# Designing a minibinder for bacteriophage lambda head decoration protein D

The target is bacteriophage lambda head decoration protein D, from Hyphomicrobiales.

Target sequence: MSEAKKVSRRKGDDYAHPVKAAVSIGGGRLVVIDGTGFAQEGHEAAGLTVAGLAHSSVDNSKGADGAKTVSTMRGKELYRFENDVADPVTRAHLNASCYIVDSETVSSSSNTSARSEAGIVRDLDDTGVWVEFN

Starting binder: SLEELREMIEAMRERLRDMRREIQRQGLAAAAAAAAGAEGESGAVAEYRRQREEYRRLRQQFYRRVDQQ

Computed backbone of the complex, before any changes:
């Protein structure tokens, strides 16, 4: 007979992450975790994972890795991003992945896998691209 | 210096944002150009793409220097 396992749980919408050395993160901007496990603003690179949007600005420009933390929001909400104009998200991309161009901009193109996924496109309107994080 | 590079990156980010806004206002996005039967992208979009690539390279340079400290 398998013994019972004690259950631990907590709310899963907000997380704090150690911030990469020498960077700043603007409030409301996309936060990613790189291969070293530290947070920075979203940008074009492979191998990044989305942490969410920064609740507030964090300035680690003079600090070492992890000297500051950033709190991120990553709920079951849609988050609005600017649409890249060279490789735009269109209605043909609804319910498909979109890709990180910078901390406020997404694209329909992975740029031959040079970009990491931002999430799933759920809607487009005249204000931007509405993205669901996974 | 690392600070100078950071300032350049921030300035380029703002420039790219301004270019995106202008291109969108003029309806020159790549999808619009493709719908009009153009085989390539407009001069404004081509310039935006060049600046976006330079921004990417500048960010890479910055983070390589950070990682070397």
């Amino acid at each position: 007979m398998s013994e019972a396992k004690k259950v631990s749980r907590r709310k899963g919408d907000d997380y704090a992450h150690p911030v990469k050395a020498a960077v700043s993160i603007g409030g409301g901007r996309l936060v990613v975790i790189d291969g070293t496990g530290f947070a920075q603003e979203g940008h074009e690179a492979a191998g990044l994972t989305v942490a969410g949007l920064a609740h507030s600005s964090v300035d680690n420009s003079k600090g070492a890795d992890g000297a500051k933390t950033v709190s991120t929001m990553r709920g079951k909400e849609l988050y609005r991003f600017e649409n890249d104009v060279a490789d735009p998200v269109t209605r043909a991309h609804l319910n498909a992945s979109c890709y990180i161009v910078d901390s406020e901009t997404v694209s329909s193109s992975s740029n031959t896998s040079a970009r990491s996924e931002a999430g799933i496109v759920r809607d487009l309107d005249d204000t931007g691209v509405w993205v669901e994080f996974n | 210096s690392l600070e100078e590079l950071r300032e350049m990156i921030e300035a380029m980010r703002e420039r790219l944002r301004d270019m995106r806004r202008e291109i969108q206002r003029q309806g020159l996005a790549a999808a619009a150009a493709a719908a009009a039967g153009a085989e390539g992208e407009s001069g404004a979009v081509a310039e935006y793409r060049r600046q976006r690539e330079e921004y990417r390279r500048l960010r890479q340079q910055f983070y390589r220097r950070v990682d070397q400290q």

All structures and binding effects described here are computed predictions, not measurements.

## Arg20Gln/Arg49Met/Arg56His

What happens when three binder arginines go at once? The modelled interaction gets much weaker. On helix 1, Arg20 formed salt bridges with target Glu82, Asp102 and Glu104; glutamine holds nothing steadily. On helix 2, Met49 and His56 give up bridges to target Asp87 and Glu44, and the binder shifts. So much lost charge pairing probably hurts on this acidic surface.

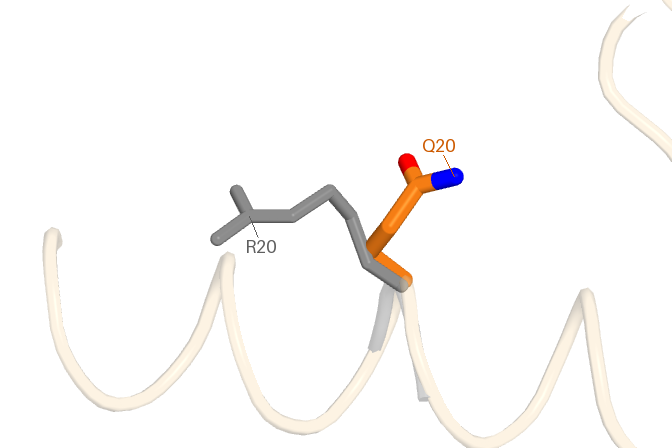
Arg20Gln, old binder overlaid on the new pose, with no target residue near enough to draw; close-ups show old side chains gray, new ones orange and target residues blue. Throughout, dashed lines are the polar contacts of just the one model drawn; some don't hold up in repeat predictions, and the text doesn't count them.

## Arg13Asp/Val66Leu

How about a charge reversal on helix 1 and a bigger side chain on helix 2? The calculation disfavors the pair. Asp13 loses arginine's salt bridge to target Glu41, which it might repel, while Leu66 lies against target Ala21 and Ala22 just as valine did.

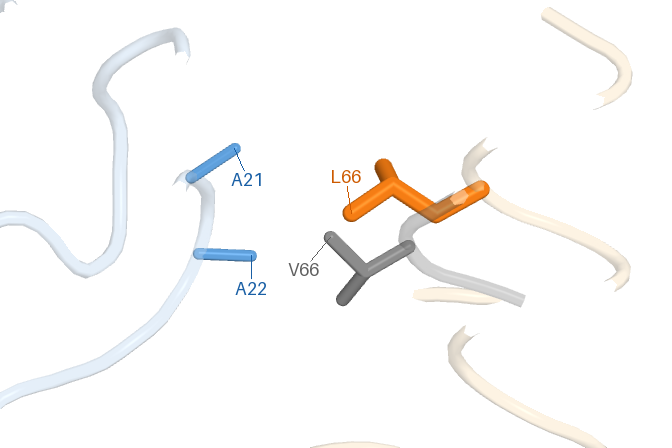
Val66Leu beside target Ala21 and Ala22.

## Arg20Asp/Ala31Glu/Arg49Leu

Can the binder take two more acids and a leucine? This design is strongly disfavored by the calculation, which finds no reliable placement for it. Asp20 would face three target carboxylates, and Leu49 cannot pair with target Asp87. Ala31, on helix 1, had only grazed the target.

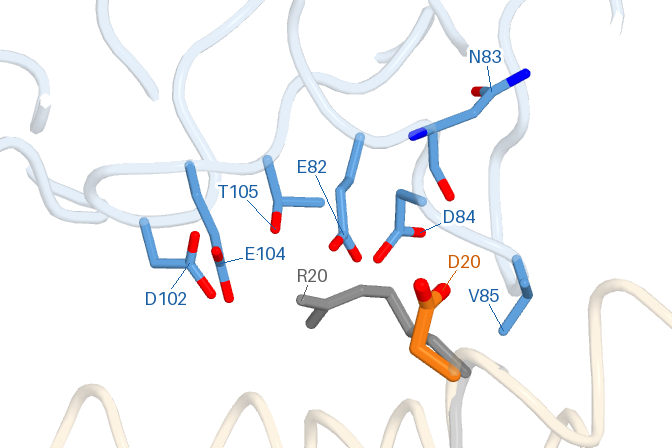
Arg20Asp overlaid on the earlier pose, near target Glu82, Asp102 and Glu104.

## Arg6Val/Gln24Glu

What do these two helix 1 mutations do? They weaken the modelled interaction. Arg6 hydrogen-bonded to the backbone of target Ala22 and Ser61, and Gln24 to that of target Asn83. Neither valine nor charged glutamate can donate a side-chain hydrogen bond, a likely reason for the decline.

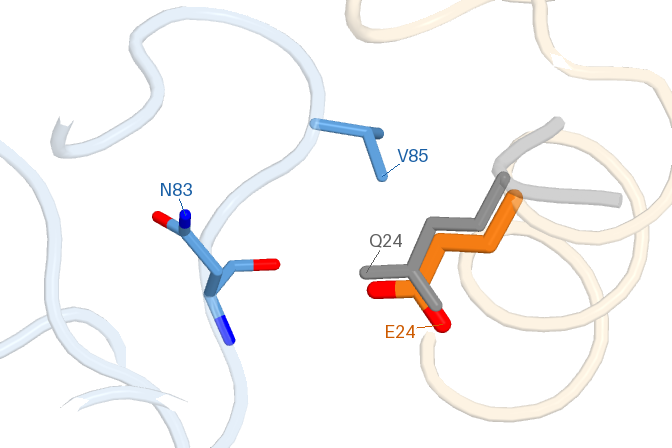
Gln24Glu beside target Asn83 and Val85.

## Arg20Asn

Is a small amide enough at position 20? The modelled interaction gets stronger, and Asn20 is carried forward. Three salt bridges give way to hydrogen bonds with the backbone of target Asn83 and Val85, while binder Arg52 moves from target Asp84 and Asp87 to Asp102. Asparagine's short reach seems to suit this stretch of backbone.

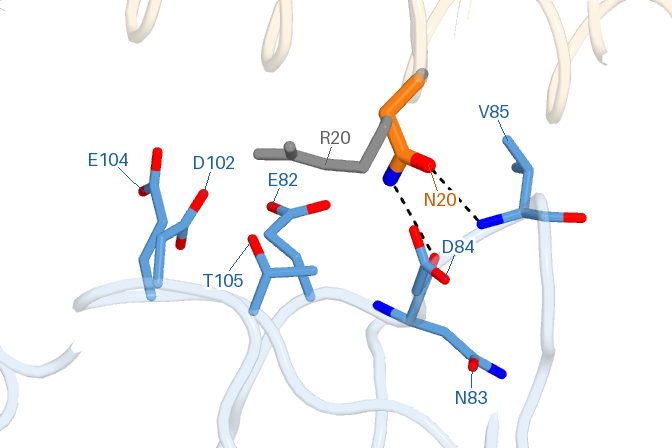
Arg20Asn among target Glu82, Asn83, Val85, Asp102 and Glu104.

## Arg52Lys

Can lysine stand in for arginine on helix 2? The swap is disfavored by the calculation. Arg52 rested on target Val101 and paired with Asp102; Lys52 pairs with target Asp84 instead, close to the positive Arg115. Charge alone is apparently not enough.

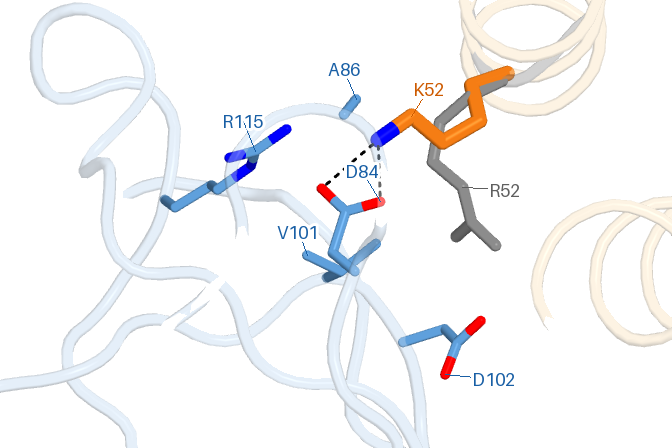
Arg52Lys among target Asp84, Val101, Asp102 and Arg115.

## Ala31Lys/Tyr55Gln/Arg59Tyr

What comes of one mutation on helix 1 and two on helix 2? The calculation favors the set, and all three stay. Tyr59 loses arginine's hydrogen bonds to target Gln40 and His43 but still leans on His43, perhaps a good partner for an aromatic ring. Positions 31 and 55 make no lasting contact before or after, and the credit cannot be divided.

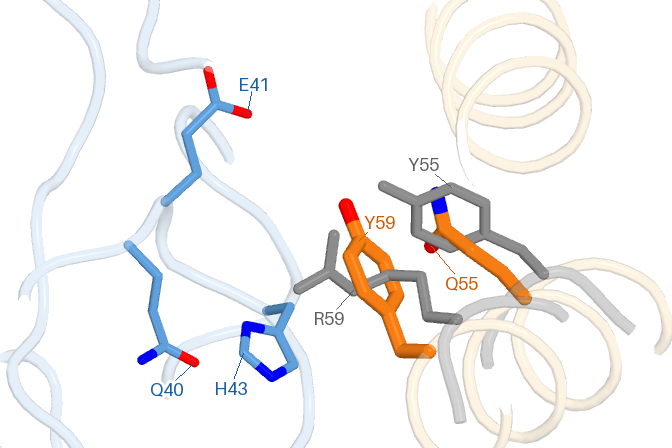
Arg59Tyr and Tyr55Gln with target Gln40, Glu41 and His43.

## Glu4Arg/Ala30Gly/Gln51Leu

Does this trio, spread over both helices, matter? The modelled interaction is about the same as in the best design so far, which is retained. None of the three positions holds the target steadily, before or after.

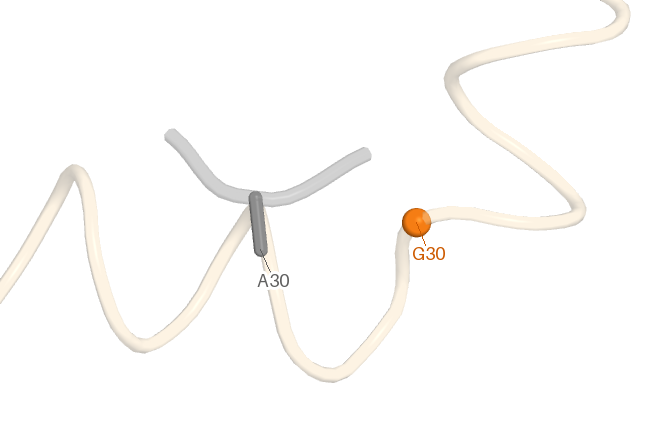
Ala30Gly, old binder overlaid on the new pose, with no target residue close enough to show.

## Arg6Leu/Arg49Phe

Can hydrophobic residues replace an arginine on each helix? The modelled interaction becomes far weaker. Leu6 loses the backbone hydrogen bonds to target Ala22 and Ser61. Phe49 only brushes target Ala86, where arginine bonded to the backbone and bridged to Asp87. Bulk seems a poor substitute for these polar links.

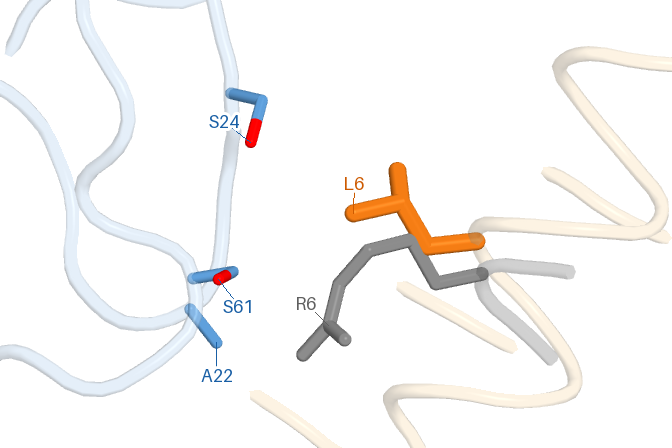
Arg6Leu near target Ala22, Ser24 and Ser61.

## Arg13Gln

What if position 13 is neutral? The calculation shows no real preference, so arginine stays. Gln13 trades the bridge to target Glu41 for a hydrogen bond to Ser103 and escapes the like charge of target Arg29. These effects may cancel.

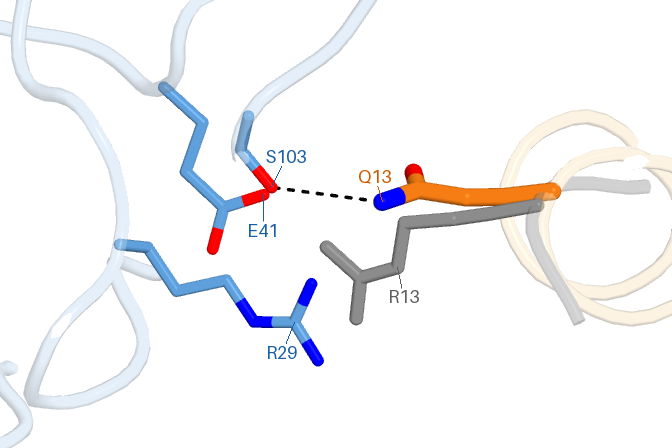
Arg13Gln with target Arg29, Glu41 and Ser103.

## Asn20Arg/Ile23Leu/Tyr59Arg

Suppose two arginines return, along with a leucine on helix 1? The calculation strongly disfavors this. Arg20 bridges to target Glu104 but forfeits asparagine's backbone hydrogen bonds. Leu23 still touches target Val85, and Arg59 touches target His43 without regaining its hydrogen bonds. No one mutation can be singled out.

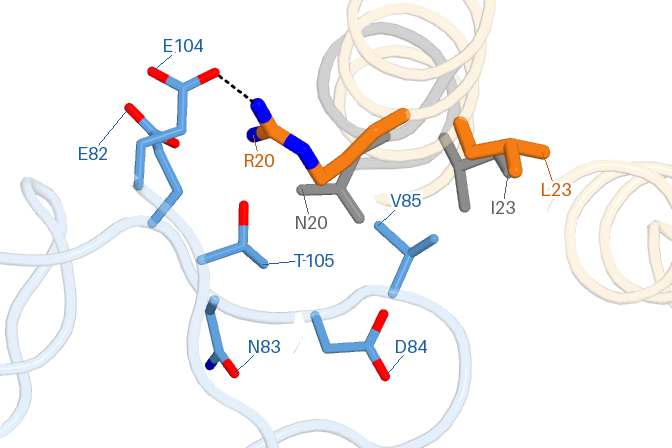
Asn20Arg and Ile23Leu near target Glu82, Asn83, Val85 and Glu104.

## Glu4Arg/Gln24Lys

What does more positive charge on helix 1 do? The modelled interaction strengthens, and both mutations are kept. Gln24 bonded to the backbone of target Asn83; Lys24 instead bridges to target Asp102 and Glu104 and hydrogen-bonds to Thr105. Arg4 has no steady partner, so lysine is the likelier contributor. Binder Arg13 also takes over from Arg6 at target Ala22 and Ser61.

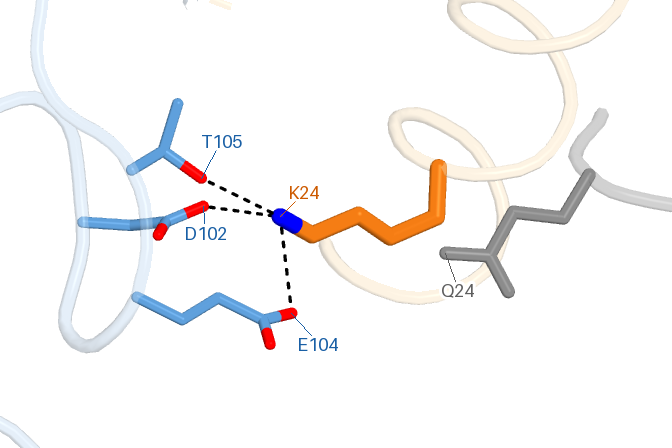
Gln24Lys with target Asp102, Glu104 and Thr105, old binder overlaid on the new pose.

## Asn20Arg/Gln51Leu/Leu58Thr

How does Arg20 fare now, with two helix 2 mutations? The modelled interaction hardly changes, and none is adopted. Asn20 by now only grazes target Asp102. Arginine pairs with target Glu41 but sits against Arg29, and binder Lys24 loses target Asp102 and Thr105. Positions 51 and 58 stay out of steady contact.

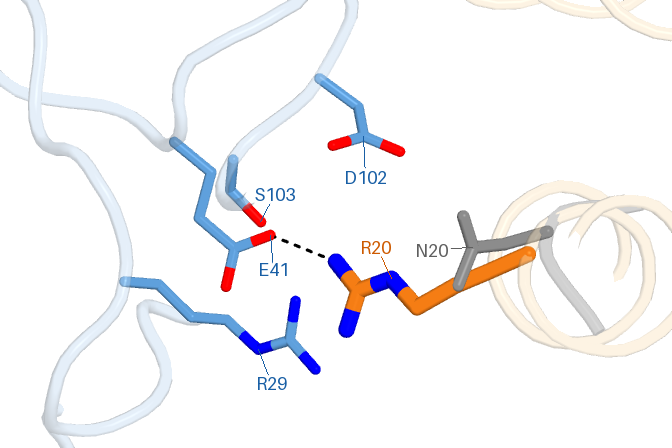
Asn20Arg among target Arg29, Glu41, Asp102 and Ser103.

## Glu10Gln/Ala30Ser/Tyr59Ser

What about three neutral, polar replacements? They are disfavored by the calculation. On helix 1, Gln10 drops the salt bridge to target Lys62, and Ser30 loses a faint touch on target Val85. Ser59 is probably too short to cover target His43, and the binder shifts.

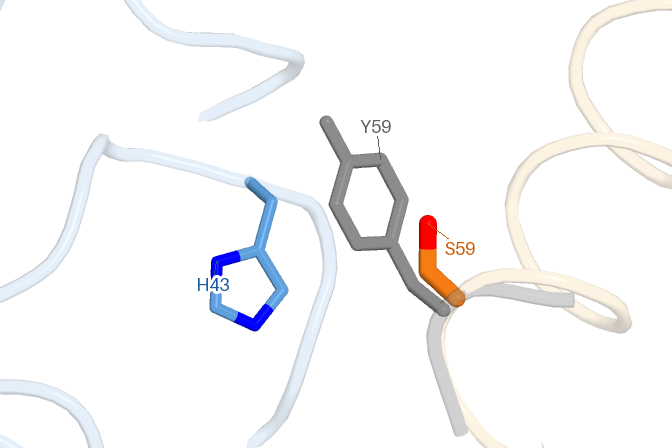
Tyr59Ser beside target His43.

## Glu7Arg/Arg13Gln/Asn20Arg

Does rearranging the charges on helix 1 make a difference? The modelled interaction stays roughly level, and the best design so far stands. Gln13 keeps arginine's hydrogen bond to the backbone of target Ala22 and adds one to Ser61, so a neutral donor seems adequate. Arg20 again lies by target Glu41 and Arg29, and position 7 has no regular partner.

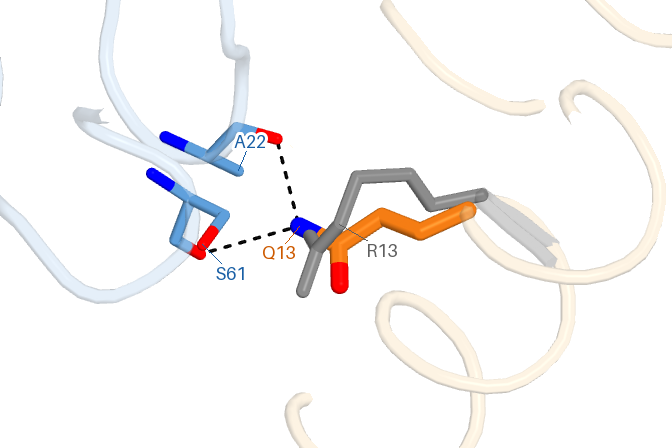
Arg13Gln with target Ala22 and Ser61.

## Ala30Gly

How much can one methyl group matter? Here the modelled interaction gets much weaker, with no dependable pose. Ala30 only skims target Val85, so contacts do not explain it. Glycine may loosen helix 1, but it was tolerated earlier among other mutations, so any such effect depends on context.

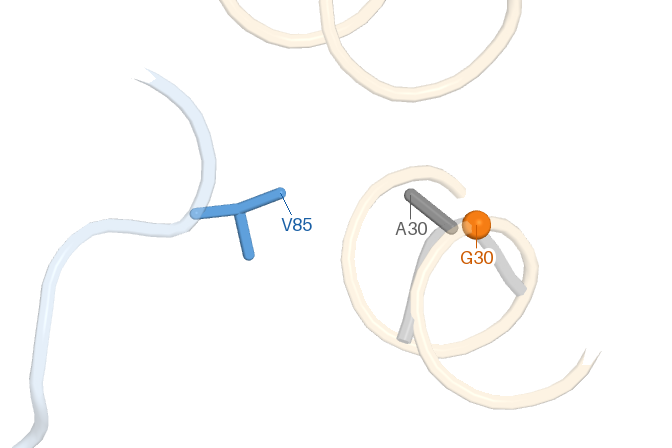
Ala30Gly overlaid on the earlier pose, beside target Val85.

## Ala30Gly/Leu58Thr

And with Thr58 alongside the glycine? Again the design is heavily disfavored by the calculation and cannot be placed reliably. Leu58 had no steady hold on the target, and Gly30 alone already produces this result.

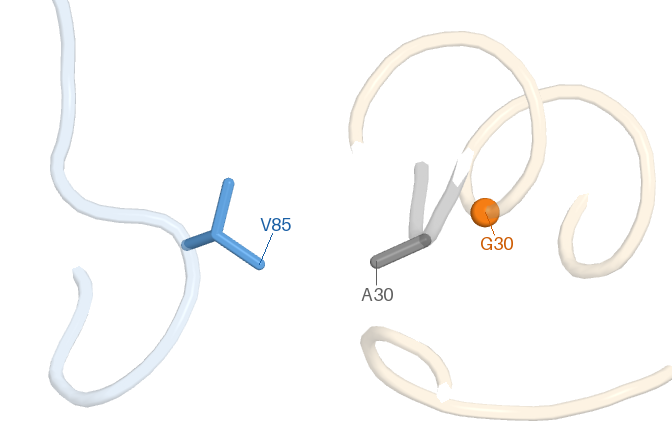
Ala30Gly from the double mutant, overlaid on the earlier pose near target Val85.

## Asn20Arg

What does Arg20 do by itself? The calculation is essentially indifferent, and asparagine stays. The bridge gained to target Glu41 may be offset by nearby target Arg29 and by binder Lys24 losing target Asp102 and Thr105. Asparagine's earlier advantage appears to depend on its surroundings.

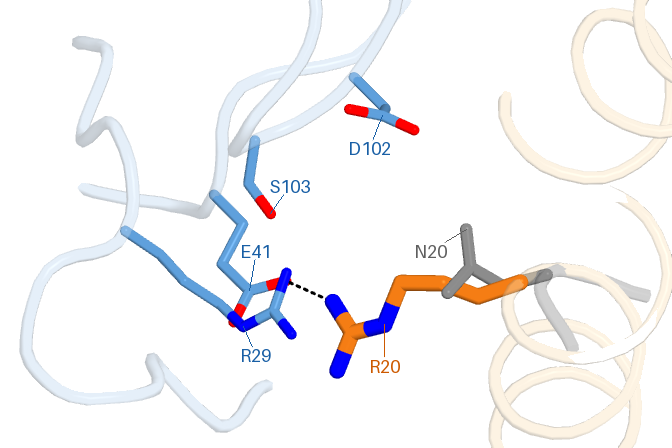
Asn20Arg alone, with target Arg29, Glu41, Asp102 and Ser103.

## Ile9Pro/Arg56Met/Asp67Glu

What follows from a proline in helix 1 and two helix 2 swaps? The calculation strongly disfavors them and settles on no trustworthy pose. Ile9 barely met target Ala22, but proline could kink the helix. Met56 cannot keep the salt bridge to target Glu44, and Glu67 lengthens the acid that paired with target Lys20.

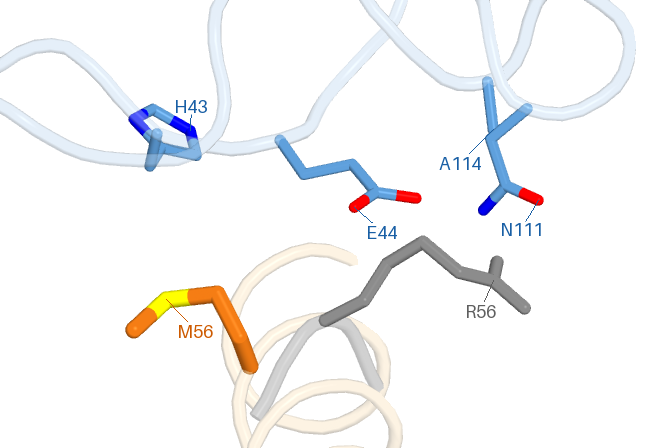
Arg56Met overlaid on the earlier pose, near target His43, Glu44, Asn111 and Ala114.

## What the target wants

The best design overall carries Glu4Arg/Arg20Asn/Gln24Lys/Ala31Lys/Tyr55Gln/Arg59Tyr. Its modelled interaction is much stronger than the starting binder's, and its interface is predicted with confidence.

Final binder: SLERLREMIEAMRERLRDMNREIKRQGLAAKAAAAAGAEGESGAVAEYRRQREEQRRLYQQFYRRVDQQ

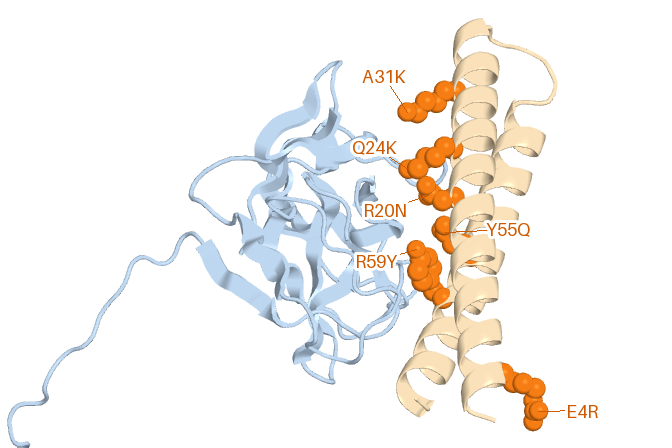
The final complex, target pale blue and binder pale orange, with side chains that differ from the start as orange spheres.

The predictions favor positive side chains facing the target's acids: Lys24 at Asp102 and Glu104, Arg49 at Asp87, Arg52 at Asp102 and Arg56 at Glu44. Binder Glu10 and Asp67 complement target Lys62 and Lys20. Position 13 suits a hydrogen-bond donor, arginine or glutamine, for the backbone of target Ala22. Position 20 accepts asparagine or arginine once Lys24 is present.

The favored design also covers target Val85 and Ala86 with Lys31, Val45 and Tyr48, target His43 with Tyr59, and target Lys20 through Val23 with Phe62, Tyr63 and Val66. Several of these residues were never varied.

The predictions argue against lysine at 52 and, in the final background, glycine at 30. With less certainty, since these came in combinations, they also disfavor acids at 13, 20 or 24, uncharged replacements at 49 or 56, serine at 59, proline in helix 1, and hydrophobic residues at 6 while that position bonds to the target's backbone.